# Nanobody variants against an Acidimicrobiia anti-sigma factor

The nanobody covers a largely helical surface of an anti-sigma factor from Acidimicrobiia, where hydrophobic side chains lie among acidic and basic ones. All structures and binding changes described here are computed predictions, not laboratory observations.

Target sequence: MSEHPTAESGPPQRTVGLEIPAEFRFVSMARVAAASLAAELDPAIDDLEDLRVAVNELVGILVEAAEGGTILIRMWIEERTIHVSGRCLGEWAPTEPDQLARRILDATVDHHEIGDGAFRMLTHLSAE

Starting nanobody: QVQLVESGGGLVQAGGSLRLSCAASGFTVGNYNVAWYRQAPGKEREWVAAIIRGRDYTKYADSVKGRFTISRDNAKNTVYLQMNSLKPEDTAVYYCYVGLTLQYWGQGTQVTVSA

Predicted complex (target, then binder):
């Protein structure tokens, strides 16, 4: 597949990072940041809305899991694919997405992984 | 204590309307995904509609799209299901469900649609 942009090399040069408190009222900042980055590709409206929903879900899951502290979020674009990752920097309790959350994520992004106080997702942004 | 209390069910003729309410306590409803499910006699419980935490993204099962509307009133900590153009096949017990770590079901409210 590709090189291994492994833990050492990190994301591509257009990486946006933010730390937010692990509280629901700050989830919107991650949502806005992801949408703003994706907007550089002039994406289809439905793809942008799906991205907003998915980021809202994934960051919210970490907020529920966190026992205080902050969440580190990073996002970047490779071609027309946006990647978003998040990680609890403080303590966290194990949390699995429920059936409804899984239905939503499956319907909004191409790939997602959740576990160990972290998530990763990616999705293709169609032109329009 | 987390509670979900459904209300608004009843008997209605085909073509009629009902509005179901899901009053939440013990948590802020706007911070969670909330969904309506239904279970007809002898059938599996099925998803009907969901409203996503945060602003205002909604999803519907194909069988109810265009007839049912889910909404949320954060001031009343309540989620609604407006059901229009009801059909006998909509007859079921309707359950409110809150997701994420809560994963809690309400007790249900009966909706009966007569021909």
């Amino acid at each position: 597949m590709s090189e291994h942009p492994t833990a050492e090399s990190g994301p591509p040069q257009r990486t946006v990072g933010l730390e937010i408190p692990a509280e629901f009222r700050f989830v919107s900042m991650a949502r806005v940041a992801a949408a703003s980055l994706a907007a550089e590709l002039d994406p289809a409206i439905d793809d942008l809305e799906d991205l907003r929903v998915a980021v809202n879900e994934l960051v919210g899951i970490l907020v529920e899991a966190a026992e205080g502290g902050t969440i580190l979020i990073r996002m970047w674009i490779e071609e027309r694919t946006i990647h978003v990752s998040g990680r609890c920097l403080g303590e966290w309790a194990p949390t699995e997405p429920d059936q409804l959350a899984r239905r939503i994520l499956d319907a909004t992004v191409d790939h997602h992984e959740i576990g160990d106080g972290a998530f990763r997702m990616l999705t293709h942004l169609s032109a329009e | 204590q987390v509670q979900l209390v459904e209300s608004g069910g009843g008997l209605v003729q085909a073509g009629g309307s009902l509005r179901l309410s899901c009053a939440a306590s013990g948590f802020t409803v706007g911070n969670y995904n909330v969904a309506w499910y239904r279970q007809a006699p002898g059938k599996e419980r099925e998803w009907v509609a969901a409203i996503i935490r945060g602003r205002d993204y909604t999803k519907y099962a194909d069988s109810v799209k265009g007839r049912f509307t889910i909404s949320r009133d954060n001031a009343k900590n309540t989620v609604y299901l407006q059901m229009n153009s009801l059909k006998p096949e909509d007859t079921a017990v309707y359950y409110c469900y809150v997701g994420l770590t809560l994963q809690y079901w309400g007790q249900g409210t009966q909706v009966t649609v007569s021909a």

Residues are numbered sequentially along each chain, without an antibody numbering scheme. Each mutation is made on the working design, meaning the best so far, and is compared with it.

## 1. I52Y

I52Y lowers the nanobody's predicted affinity. In CDR2, Ile52 rests against the target's Val53 and Ile104. Tyrosine yields no reliable model of the complex, possibly because its ring is too large for this hydrophobic patch.

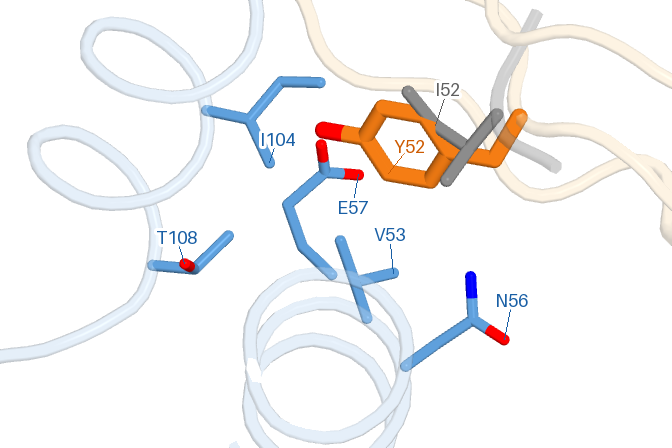
I52Y near target Val53 and Ile104, with the old side chain in gray, the new one in orange and target residues in blue. These views use one predicted model apiece and draw its polar contacts as dashes; the text follows the consensus of the predictions, so the two can differ.

## 2. Y97W

As for Y97W, the binder is expected to bind far worse. Tyr97 in CDR3 hydrogen-bonds to target Asp98 and lies against both it and target Leu100. Tryptophan is larger and lacks the hydroxyl, but its pose is too uncertain to show which matters.

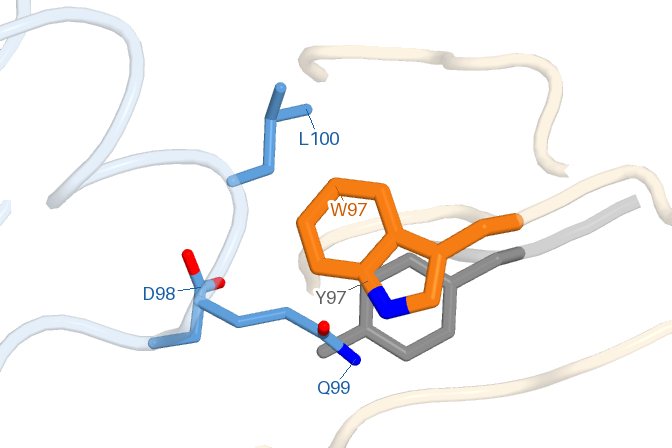
Y97W beside target Asp98, Gln99 and Leu100.

## 3. Y57S

Modelling places Y57S above the working design. Tyr57 in CDR2 contacts target Glu49 and Val53 and hydrogen-bonds to target Asp50, whereas serine only grazes the first two. Lost contacts do not explain a gain, though the ring may be costly to accommodate. Y57S is carried forward.

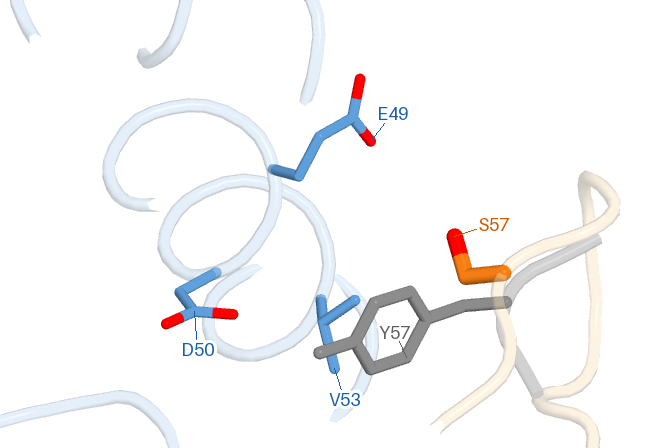
Y57S with target Glu49, Asp50 and Val53.

## 4. G99S

In the G99S variant, predicted recognition of the target is poorer. Gly99 in CDR3 just brushes target Asp98. Serine meets target Leu100, and binder Arg53 gains a hydrogen bond to the backbone of target Glu57. Despite these additions, the loop may need glycine's small size or flexibility.

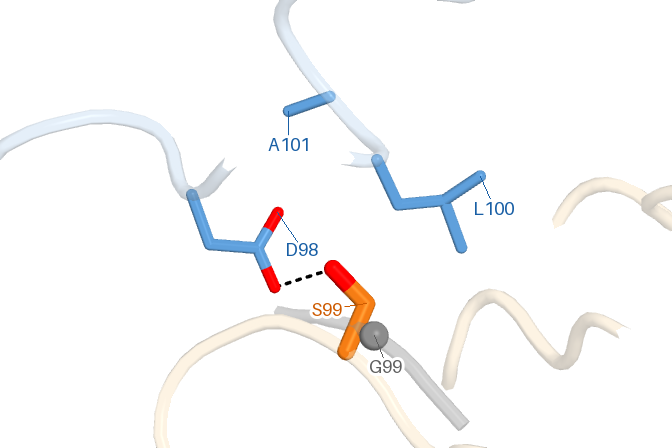
G99S near target Asp98, Leu100 and Ala101.

## 5. Y97H

Y97H sharply lowers computed affinity. Binder Tyr97 bonds to target Asp98 while resting on target Gln99 and Leu100. The histidine variant cannot be placed with confidence; its shorter, more polar side chain probably cannot fill both roles.

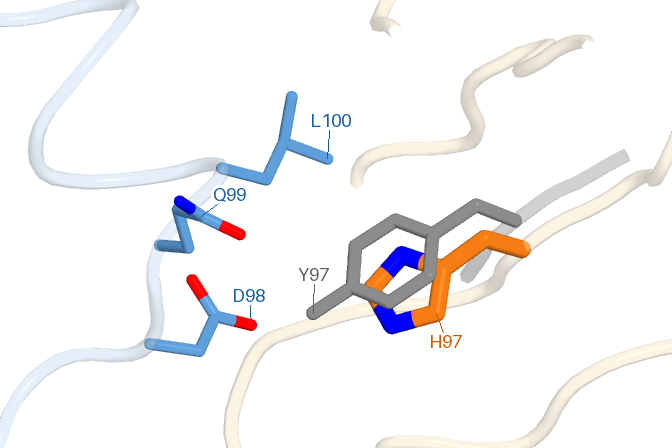
Y97H with target Asp98, Gln99 and Leu100.

## 6. I52R

With I52R, the binder ends up much worse in predicted binding, and no dependable pose emerges. Replacing the isoleucine that covers target Val53 and Ile104 would bring a charge to a nonpolar surface, a likely source of the penalty.

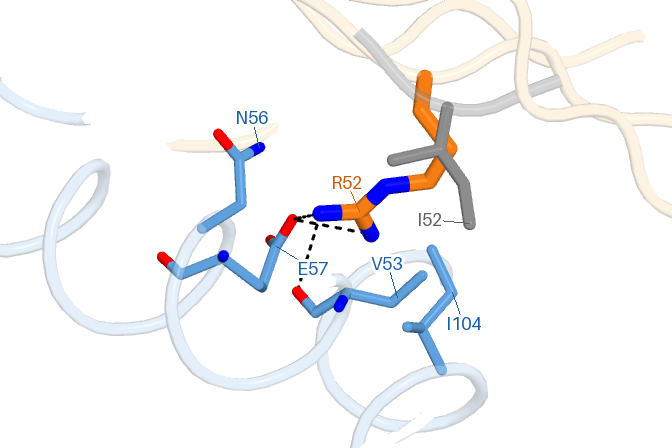
I52R among target Val53, Asn56, Glu57 and Ile104.

## 7. L100G

The calculation ranks L100G above the working design. This CDR3 position hydrogen-bonds to target Asp98 through its backbone, so the bond survives removal of the leucine side chain. Elsewhere, binder Arg53 gains a salt bridge to target Glu64. Glycine may let the interface settle more comfortably, and L100G joins Y57S in the working design.

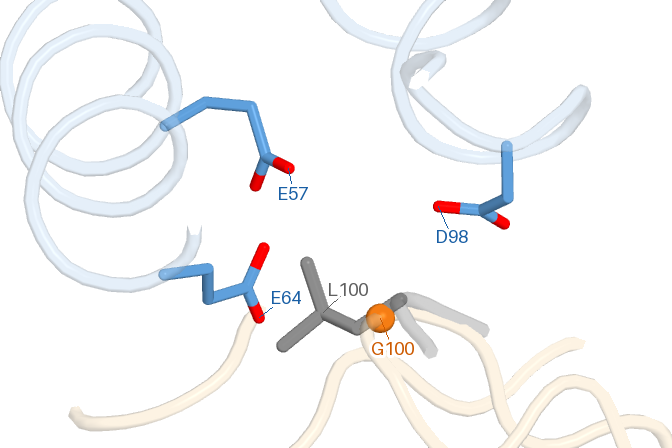
L100G with target Glu57, Glu64 and Asp98.

## 8. G99L

In the G99L variant, modelled recognition is far poorer. Binder Gly99 lightly touches target Asp98 and Leu100, and leucine leaves no trustworthy pose. Together with the serine result, this suggests there is little room for a side chain.

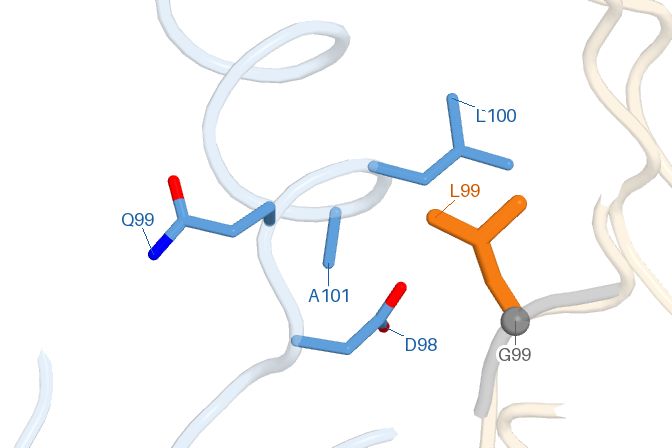
G99L overlaid on the earlier design's pose, near target Asp98, Gln99 and Leu100.

## 9. R53W

R53W reduces predicted affinity. Arg53 in CDR2 forms salt bridges with target Glu57 and Glu64. Tryptophan keeps the backbone hydrogen bond to target Asn56 and lies against target Phe24, Val27, Asn56 and Gly60, but that packing apparently cannot repay the loss of charge pairing.

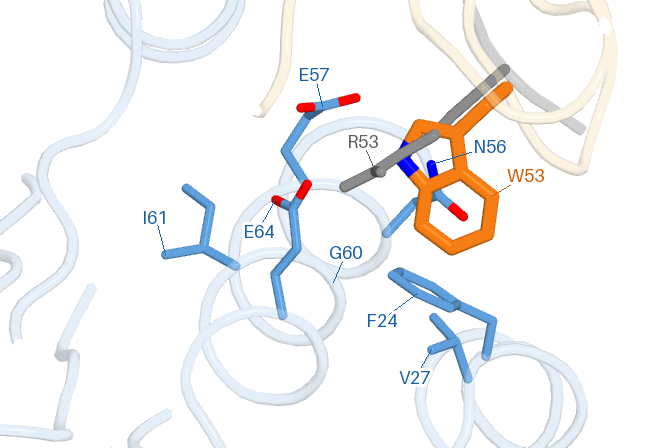
R53W among target Phe24, Val27, Asn56, Glu57 and Glu64.

## 10. Y97L

As for Y97L, the binder comes out weaker in the prediction. Leucine cannot make the tyrosine's hydrogen bond to target Asp98 and scarcely reaches target Leu100. Hydrophobic character alone seems insufficient here.

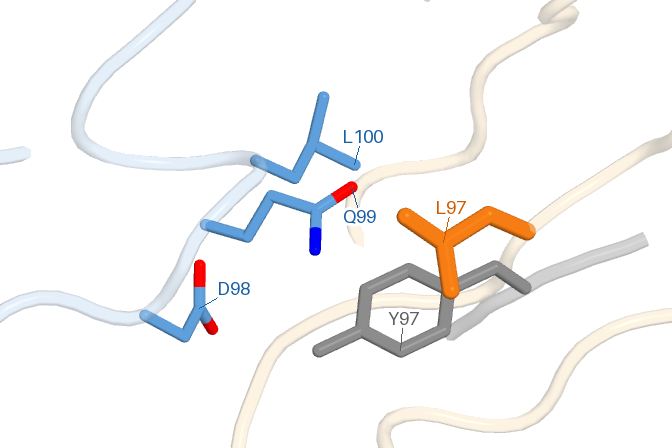
Y97L next to target Asp98, Gln99 and Leu100.

## 11. Y97V

Modelling puts Y97V far below the working design. Valine likewise loses the bond to target Asp98 and most contact with target Leu100. Binder Arg53 also loses its backbone bond to target Asn56, while binder Lys59 meets target Ala107, suggesting that so short a side chain lets the nanobody shift.

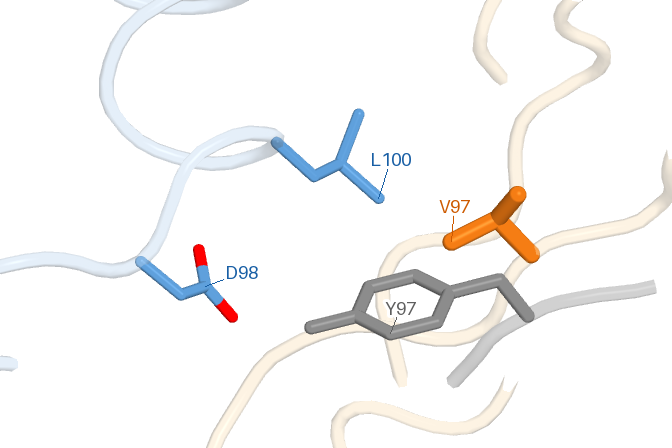
Y97V beside target Asp98 and Leu100.

## 12. R55M

In the R55M variant, predicted recognition is greatly improved. Arg55 in CDR2 has a salt bridge to target Glu49, but presses against the target's positively charged Arg31 and Arg52. Methionine keeps contact with both arginines and adds target Val53 and Asn56, while binder Arg53 gains contact with target Phe24. Relief of repulsion and broader packing probably outweigh the lost bridge. R55M is carried forward.

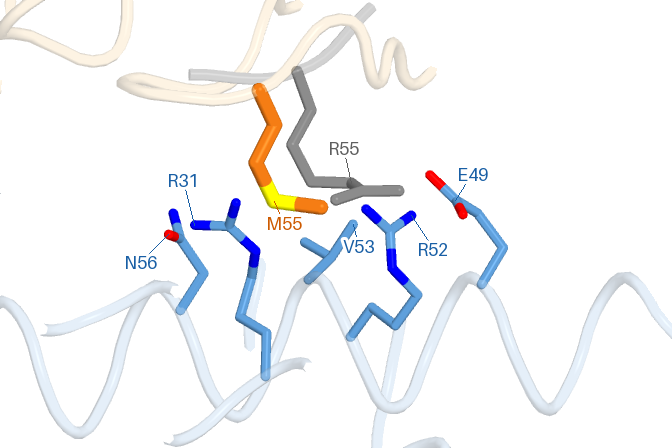
R55M among target Arg31, Glu49, Arg52, Val53 and Asn56.

## 13. R53N

R53N weakens computed affinity. Asparagine preserves the backbone bond to target Asn56, but gives up the bridges to target Glu57 and Glu64 and the contacts with target Phe24 and Gly60. A second neutral replacement thus points to the value of arginine's charge and reach.

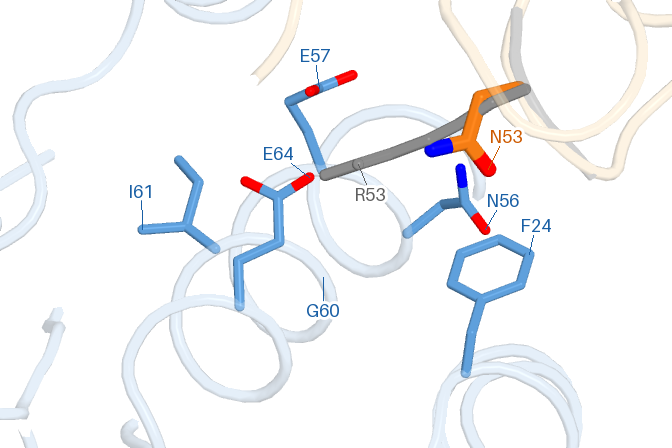
R53N with target Phe24, Asn56, Glu57 and Glu64.

## 14. S57G

With S57G, the nanobody is expected to bind about as well as before. Binder Ser57 now hydrogen-bonds to target Glu49, which glycine hardly touches, so that bond appears to contribute little. The working design retains serine.

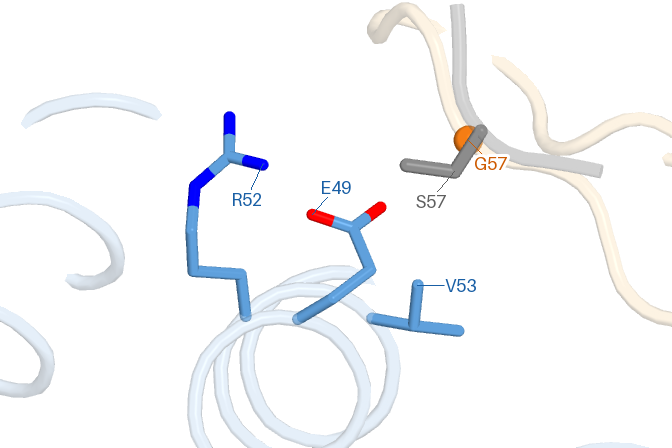
S57G near target Glu49, Arg52 and Val53.

## 15. A35M

The prediction places A35M far below the working design. At this CDR1 position, both alanine and methionine contact target Leu100. However, binder Tyr97 loses its bond to target Asp98 and its contact with target Gln99, and binder Asn33 leaves target Ile104. New contacts appear at target Phe24, Arg31 and Glu64, suggesting that the extra bulk pushes the binder into a less favorable position.

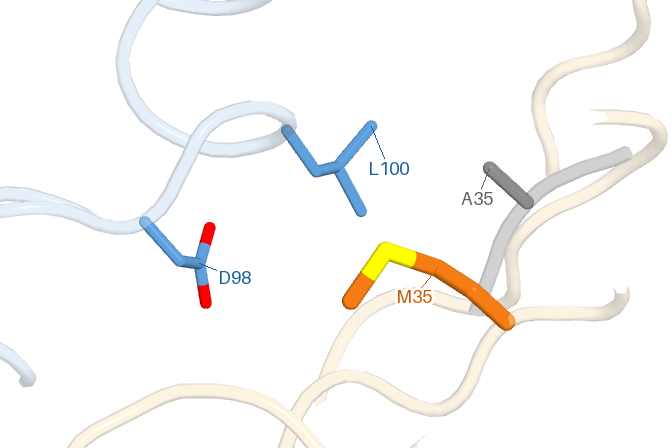
A35M beside target Asp98 and Leu100.

## 16. Q103K

In the Q103K variant, modelled recognition roughly equals that of the working design. Glutamine and lysine both lie against target Asp98 from this CDR3 position, and the added charge produces no salt bridge. Glutamine stays.

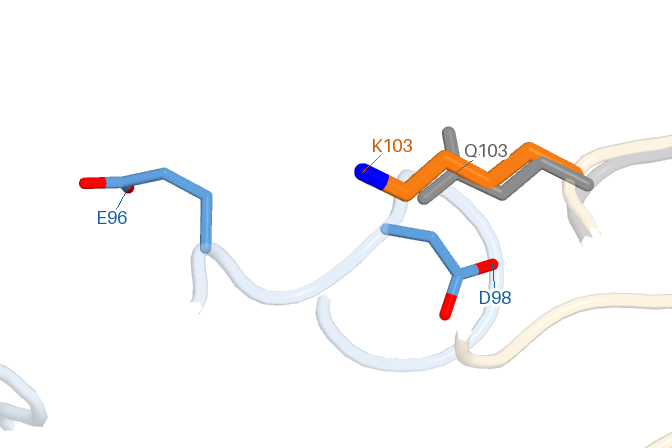
Q103K with target Glu96 and Asp98.

## 17. S57Y

S57Y, which restores the starting residue, lowers predicted affinity. Tyrosine trades serine's bond to target Glu49 for one to target Asp50, and again contacts target Glu49 and Val53. Binder Tyr37 gains a hydrogen bond to target Gln99, but binder Ile52 loses contact with target Val53. The ring may disturb its neighbor's more useful packing.

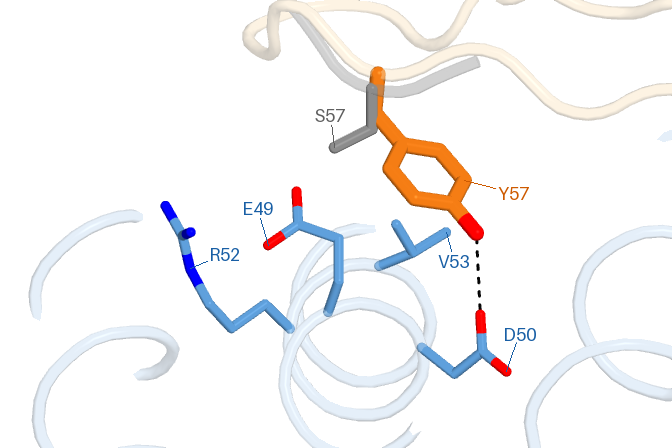
S57Y among target Glu49, Asp50, Arg52 and Val53.

## 18. A35I

As for A35I, the binder is predicted to bind far worse. Isoleucine maintains alanine's contact with target Leu100, but binder Tyr97 again loses its bond to target Asp98 and its contact with target Gln99. Binder Trp47 also parts from target Arg103. As with methionine, bulk here seems to disrupt the surrounding interface.

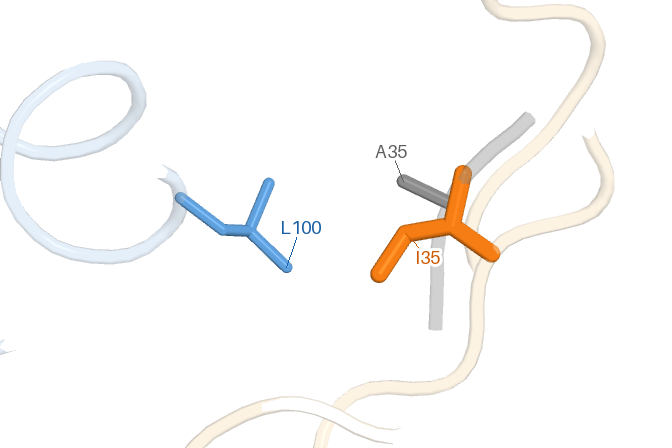
A35I against target Leu100.

## What the target wants from a binder

The best design overall is design 12, which combines Y57S, L100G and R55M. It is predicted to bind far better than the starting nanobody, and its interface is modelled with confidence.

Final nanobody: QVQLVESGGGLVQAGGSLRLSCAASGFTVGNYNVAWYRQAPGKEREWVAAIIRGMDSTKYADSVKGRFTISRDNAKNTVYLQMNSLKPEDTAVYYCYVGGTLQYWGQGTQVTVSA

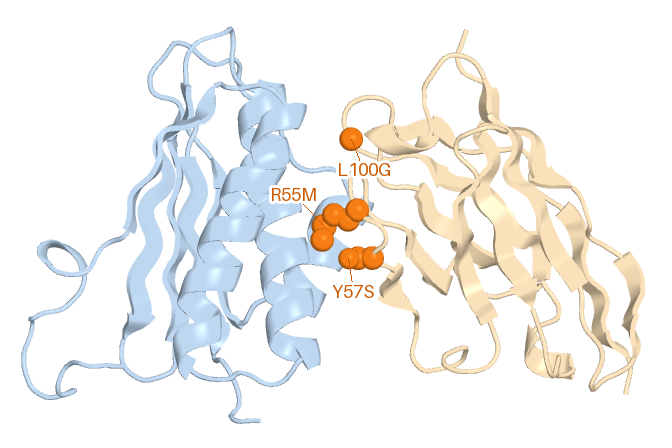
The whole final complex, with the target in pale blue, the binder in pale orange and side chains that differ from the start as orange spheres.

Around target Asp98 and Leu100, the predictions favor tyrosine at binder position 97, where it supplies both packing and a hydrogen bond. Tryptophan, histidine, leucine and valine all fall short. Small residues suit the rest of this region: alanine at binder position 35 and glycine at 99 and 100.

Along the target's helices, the predictions favor matching each CDR2 side chain to the local chemistry. Binder Ile52 covers the hydrophobic target residues Val53 and Ile104, and binder Arg53 pairs with target Glu57 and Glu64. The binder's neutral Met55 fits beside target Arg31 and Arg52. There is some latitude at binder position 57, which accepts serine or glycine, and at 103, which accepts glutamine or lysine.

The modelled results argue against bulk at binder positions 35, 57 and 99, tyrosine or arginine at 52, loss of the positive charge at 53, and a positive charge at 55. Extra contacts alone are a poor guide, since several variants gain them and still rank lower.